Mutational study of a minibinder against tumor necrosis factor alpha-induced protein 8

A methionine, with its long, flexible and nonpolar side chain, marked the site studied on tumor necrosis factor alpha-induced protein 8 from Xenopus tropicalis. It lay on a helix that formed the binding surface together with an adjoining loop and neighboring helices. The structures and outcomes reported here came from a structural model, and they remain plausible predictions that no experiment has checked.

Target sequence: MATDVFSSKNLAVQAQKKILGKMASSKYIATSLIDDTSGEVLDELYQLTREYTQSKKESEKVIKNLIKTVIKLAVLYRNNQFNEEEIALMEKFKRKVHQLAMTVVSFYQVEYTFDRNVLSKLLNECRELLHQVIQRHLTAKSHGRVNNVFDHFSNCEFLAALYNPFGPFKQHLQRLCEGVNKMLDEDNI

Starting binder, 64 residues: MIKLSKEERIRLVKHYAFWYKRGNNEEKAREALEIIINGIYGPDASDKIDVDAIIEEAKKELKK

Folding the sequences together gives this model.
Amino acid sequence: MATDVFSSKNLAVQAQKKILGKMASSKYIATSLIDDTSGEVLDELYQLTREYTQSKKESEKVIKNLIKTVIKLAVLYRNNQFNEEEIALMEKFKRKVHQLAMTVVSFYQVEYTFDRNVLSKLLNECRELLHQVIQRHLTAKSHGRVNNVFDHFSNCEFLAALYNPFGPFKQHLQRLCEGVNKMLDEDNI
Amino acid sequence: MIKLSKEERIRLVKHYAFWYKRGNNEEKAREALEIIINGIYGPDASDKIDVDAIIEEAKKELKK
Repeated sequence: MATDVFSSKNLAVQAQKKILGKMASSKYIATSLIDDTSGEVLDELYQLTREYTQSKKESEKVIKNLIKTVIKLAVLYRNNQFNEEEIALMEKFKRKVHQLAMTVVSFYQVEYTFDRNVLSKLLNECRELLHQVIQRHLTAKSHGRVNNVFDHFSNCEFLAALYNPFGPFKQHLQRLCEGVNKMLDEDNI
Repeated sequence: MIKLSKEERIRLVKHYAFWYKRGNNEEKAREALEIIINGIYGPDASDKIDVDAIIEEAKKELKK
């Protein structure tokens, strides 16, 4: 039986080369901006999205949009394209992503604490900060990519399905939280 | 002050204990606890709950 093989790391490398080719003429950024641990988390997010939506096309779109957004942020940041106000917004965004990551793990680890509205609110706060960070640098298409990603992940029905202890996503959630914990240990988020 | 049920308090103790046990880092475990409190009970709720008492209870549970 053939399985659907999706590699977020391979897509990230391809997207990085294309974006850098348009923005830079040198090979200063030879290493992948998406590390192995982040790639594993992105692969779990793809598998989860694939299983929830039952759509390869929709799932690839969501994860590709997330990868493109992360890479564009990293390139802008590394190339010092952000002004002082945008650096402050980026720091707030990074702190909110950290809070989200810890909350995702905490709701998994302690029974009966999951609250879909808490996670949805954190995700939408991340979305709002991200729109502000990119507003001067990226186009309406990039804002659309951000909305496509966060419309999916902040959806309360999706979050409730993910955390349902009697539902089909228990092992997906476990692997996601293991990856997020590893990212937290490595100070990636 | 926000009043916590016995069950709510036990769950908060478990949140701190998990993060402390994982990293043996009091500062990170406190951060995680405060994030959860503020998420569930609203902004600045960690100022209205006796967080130090929860942490002391968690430390006692970890010694068992």

In the starting complex, the binder's first helix laid W19 against that methionine, M102, and against target V105 and L184, with a hydrogen bond to S106. Binder R11, K14 and H15 met the target loop spanning V110 to T113, F18 rested on V105 and Q109, and R22 paired with D185. The binder's second helix contributed K28, I35 and I36. A script chose the mutations, applying each set to the best design so far, the current lead.

The first mutant, K63->A, left predicted affinity about the same. Neither lysine nor alanine at this position in the binder's third helix made lasting contact with the target, and the starting design was retained.

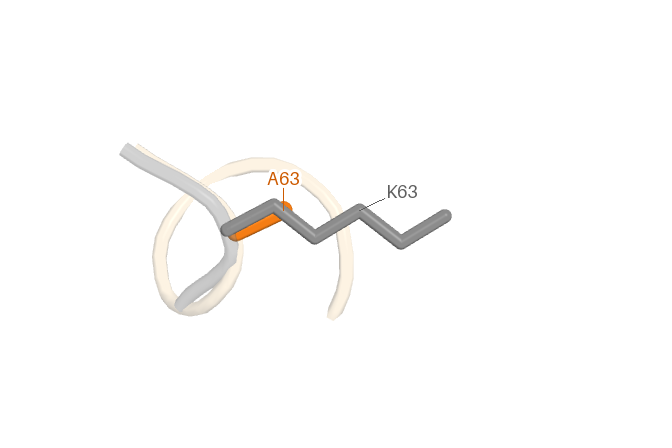
The binder mutation K63->A is shown with the old side chain in gray and the new in orange; target residues, blue in close-ups, lie too far away to appear. The close-ups each come from a single predicted structure, whose polar contacts are dashed; the description keeps to bonds found in a majority of the models.

With R11->K + H15->I + R22->K, predicted affinity rose, and this mutant became the current lead. Binder K11 gave up target V110 but stayed against Y112 and T113 and gained a hydrogen bond to the Y112 backbone. I15 lost the histidine's contact with target S106 while keeping V110 and T113. K22 preserved the salt bridge to target D185, though not the hydrogen bond to the N181 backbone. Elsewhere, binder E31 gained a hydrogen bond to target Q99. A nonpolar isoleucine may have suited V110 better than histidine did, but no mutation could be credited individually.

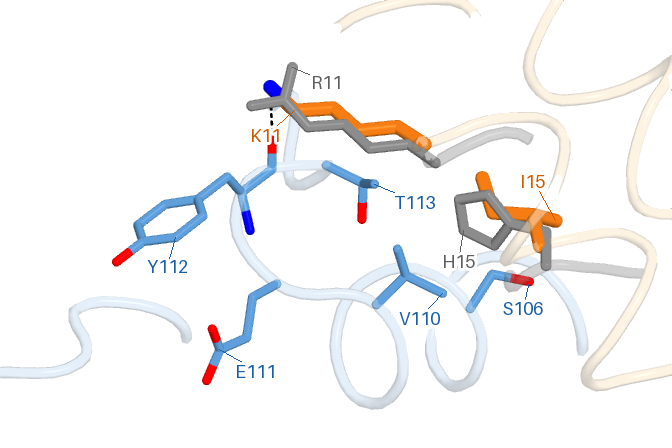
Binder mutations R11->K and H15->I are shown with target S106, V110, E111, Y112 and T113.

The combination K14->G + F18->Y + N24->G was expected to make little difference and was not kept. Binder Y18 held the phenylalanine's contacts and added a hydrogen bond to target N181, whereas G14 only grazed target V110, against which the lysine had rested. Binder loop position 24 stayed out of the interface. A gain and a loss may have cancelled.

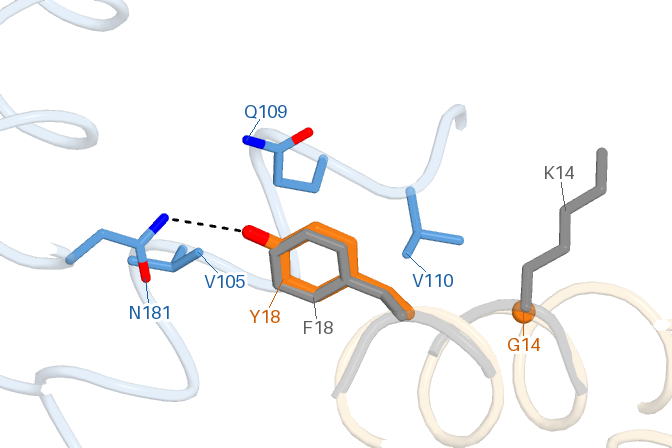
Binder mutations F18->Y and K14->G appear beside target V105, Q109, V110 and N181.

For F18->T + K22->S + K28->T, predicted affinity fell, and the mutant was discarded. Binder T18 touched target Q109 and V110 but no longer V105, and S22 lost both N181 and the salt bridge to D185. Position 28 was marginal before and after, while binder W19 lost target L184. The shorter side chains probably could not span the distances that the ring and the lysine at 22 had covered.

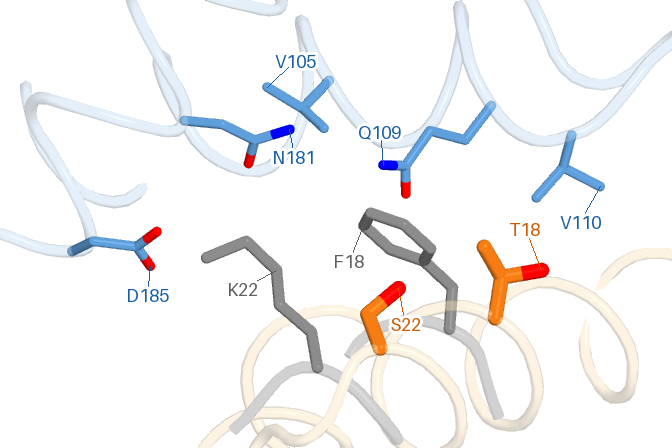
Binder mutations F18->T and K22->S are drawn with target V105, Q109, V110, N181 and D185.

On its own, K14->G was expected to hurt slightly, so the lysine stayed. Glycine again gave up most of the contact with target V110, suggesting that the lysine's hydrocarbon stem provided useful packing. Glycine also tends to destabilize helices.

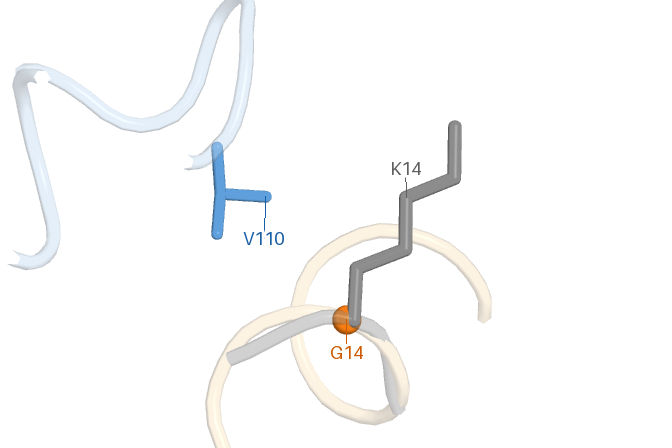
The binder mutation K14->G is shown next to target V110.

The mutant W19->V + A32->M + G39->V had about the same predicted affinity as the current lead and was set aside. Binder V19 kept only target M102, losing V105, L184 and the hydrogen bond to S106. On the second helix, however, M32 extended the alanine's contact with M102 to target Q99 and T103, and V39 reached N117, V118 and K121, where glycine had merely brushed V118. The binder shifted on the target, and the added packing may have compensated for the missing tryptophan.

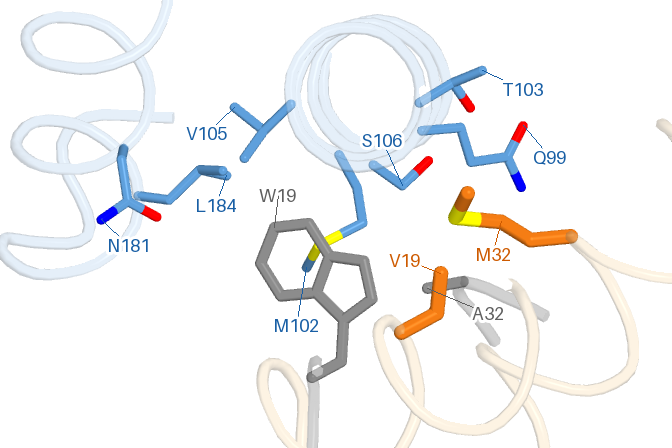
Binder mutations W19->V and A32->M appear among target Q99, M102, T103, V105, S106 and L184.

Predicted affinity held steady with R9->T + F18->Y + K64->Q, which was not carried forward. Binder positions 9 and 64 made no stable target contact in either form. Y18 again formed a hydrogen bond to target N181, and the contacts did not explain why no benefit followed.

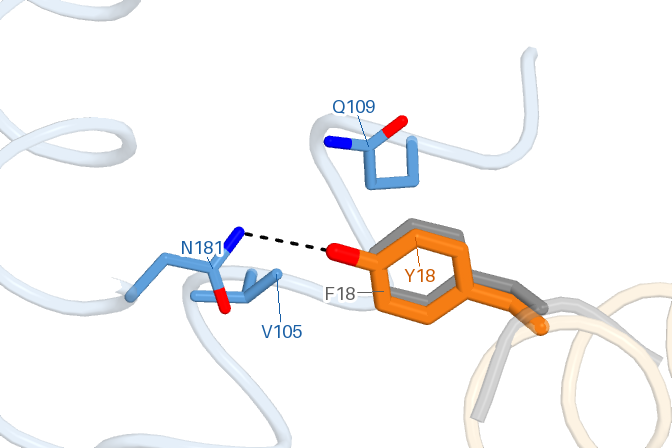
The binder mutation F18->Y is drawn with target V105, Q109 and N181.

When F18->Y was made alone, predicted affinity rose slightly, giving a new current lead. The ring still lay against target V105 and Q109, and the residue now formed hydrogen bonds with Q109 and N181. Tyrosine apparently suited a nonpolar patch bordered by amides, although the advantage was small enough to disappear in the earlier combinations.

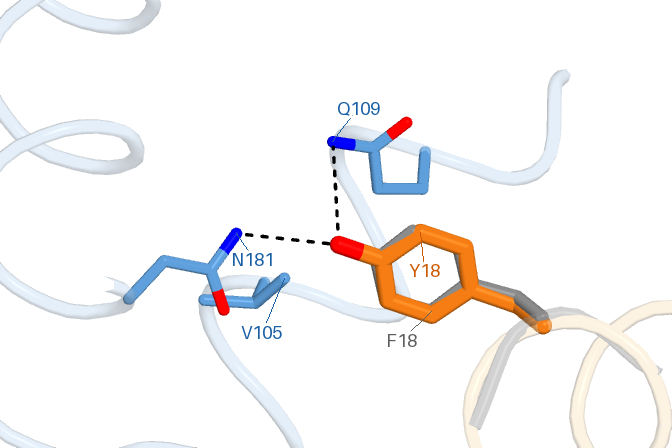
The single binder mutation F18->Y is shown beside target V105, Q109 and N181.

With I15->N + Y18->Q + K28->T, predicted affinity fell sharply, and the mutant was dropped. In the current lead, these positions had touched target V110, the V105 patch and M102, respectively. The mutant could not be placed reliably on the target, so its contacts were unknown. Replacing both an isoleucine and an aromatic ring with polar amides plausibly removed much of the first helix's hydrophobic grip.

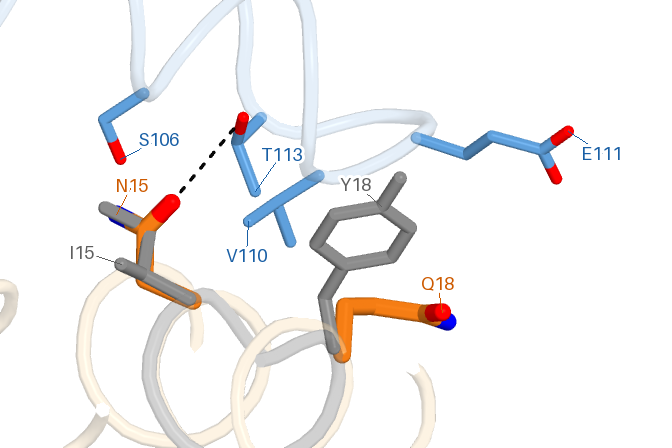
Binder mutations Y18->Q and I15->N are shown near target S106, V110, E111 and T113, with the old binder superimposed on the new pose.

The set I15->S + A32->M + I35->R was expected to hurt greatly and was also dropped. Binder I15, A32 and I35 had rested on target V110, M102, and Q99 with L122, respectively, and no dependable arrangement emerged for their replacements. Since M32 had been tolerated in another combination, the small polar serine or the charged arginine seemed the likelier cause.

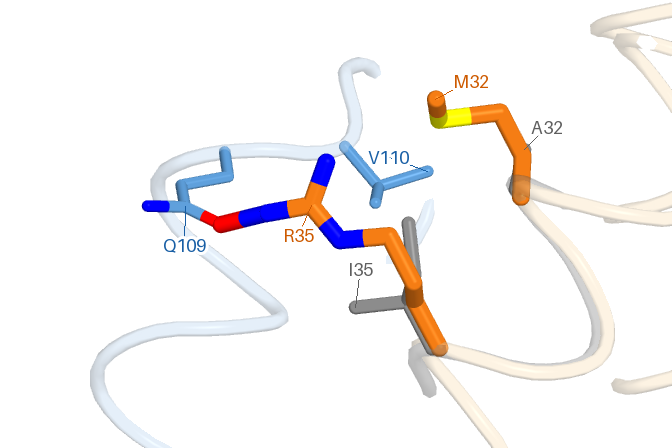
Binder mutations I35->R and A32->M appear with target Q109 and V110, the old binder overlaid on the new pose.

Introducing E26->K + E31->R + D47->L scarcely moved predicted affinity, and the current lead stood. Binder positions 26 and 47 remained outside the interface, while R31 lost the glutamate's hydrogen bond to target Q99 and its contact with M102. Binder I35 took up similar interactions, bonding to Q99 through its backbone and touching M102, which may have offset the loss.

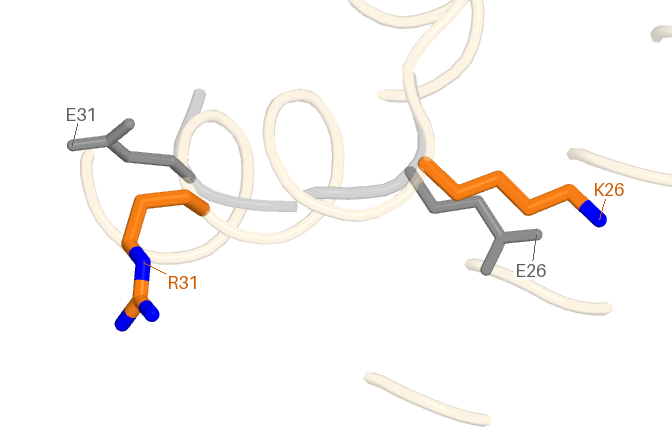
Binder mutations E31->R and E26->K are shown with the old binder overlaid on the new pose and no target residue near enough to draw.

Repeated on the current lead, K63->A was expected to be neutral and was not adopted. The position still had no lasting target contact, although binder K28 exchanged its contact with target M102 for a salt bridge to D187.

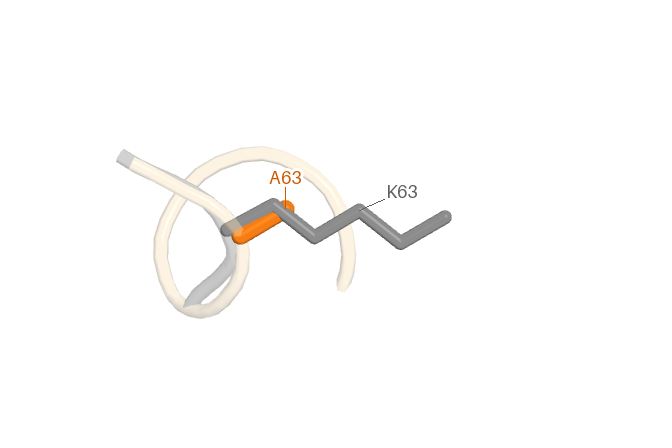
The binder mutation K63->A is shown with no target residue in drawing range.

The mutation Y41->F left predicted affinity essentially unchanged and was not kept. Neither ring at this second-helix position engaged the target steadily, so the hydroxyl presumably mattered little to the interface.

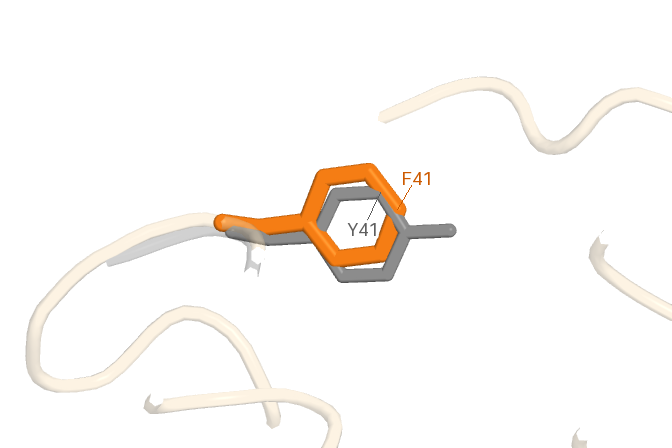
The binder mutation Y41->F appears without target residues, none being close enough.

For E31->R + I36->V + D44->G, predicted affinity rose, and the mutant became the current lead. Binder V36 lay against target M102 and S106, whereas isoleucine had touched T103 and F107. R31 again lost the glutamate's contacts, and loop position 44 had none before or after. Binder I15 gained target S106, and I35 traded L122 for M102 and a hydrogen bond from its own backbone to Q99. Those neighboring changes had also accompanied E31->R in the earlier neutral mutant, so a better fit of the smaller valine was a reasonable inference, though an effect of G44 could not be excluded.

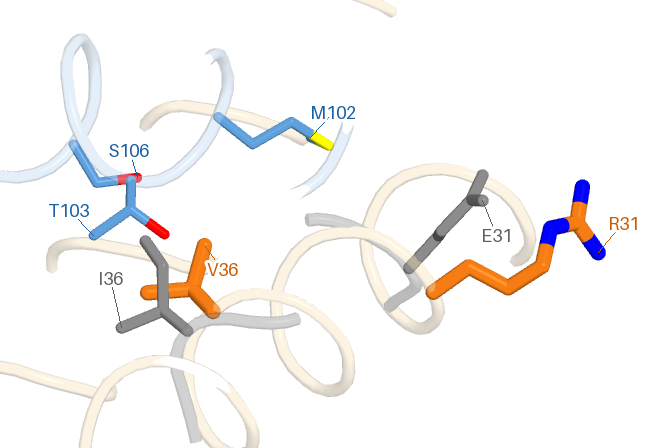
Binder mutations I36->V and E31->R are drawn with target M102, T103 and S106, the old binder superimposed on the new pose.

This mutant was the best design overall, with predicted affinity far above that of the start and a confidently modelled interface. It carried R11->K + H15->I + F18->Y + R22->K + E31->R + I36->V + D44->G.

Final sequence: MIKLSKEERIKLVKIYAYWYKKGNNEEKARRALEIVINGIYGPGASDKIDVDAIIEEAKKELKK

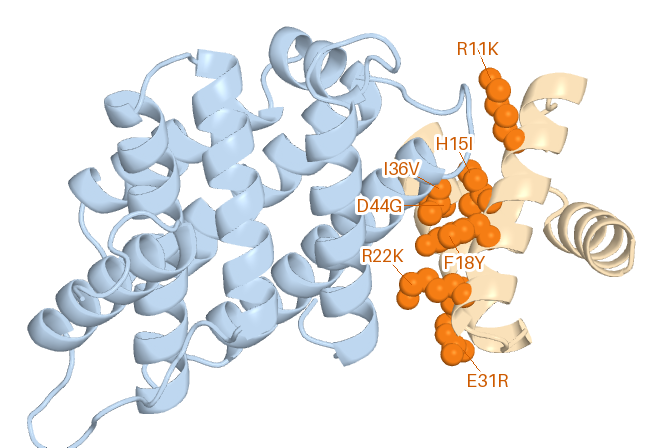
The whole final complex is shown with the target in pale blue, the binder in pale orange and side chains differing from the start as orange spheres.

Taken together, the predictions favored a binder with a nonpolar center and polar contacts at its edges. On the first helix, this meant K11 at the target's Y112 backbone, K14 and a hydrophobic I15 against V110, a tyrosine at 18 covering V105 and bonding to N181, and a long positive side chain at 22 for D185. Binder W19 spanned target M102, V105 and L184, although valine was tolerated there alongside larger residues at 32 and 39. On the second helix, the favored design placed branched nonpolar residues at 35 and 36 around target M102, with I40 against F107. The predictions argued against glycine at 14 and, on the evidence of combined mutations only, against polar residues at 15, nonaromatic polar residues at 18, serine at 22 and arginine at 35.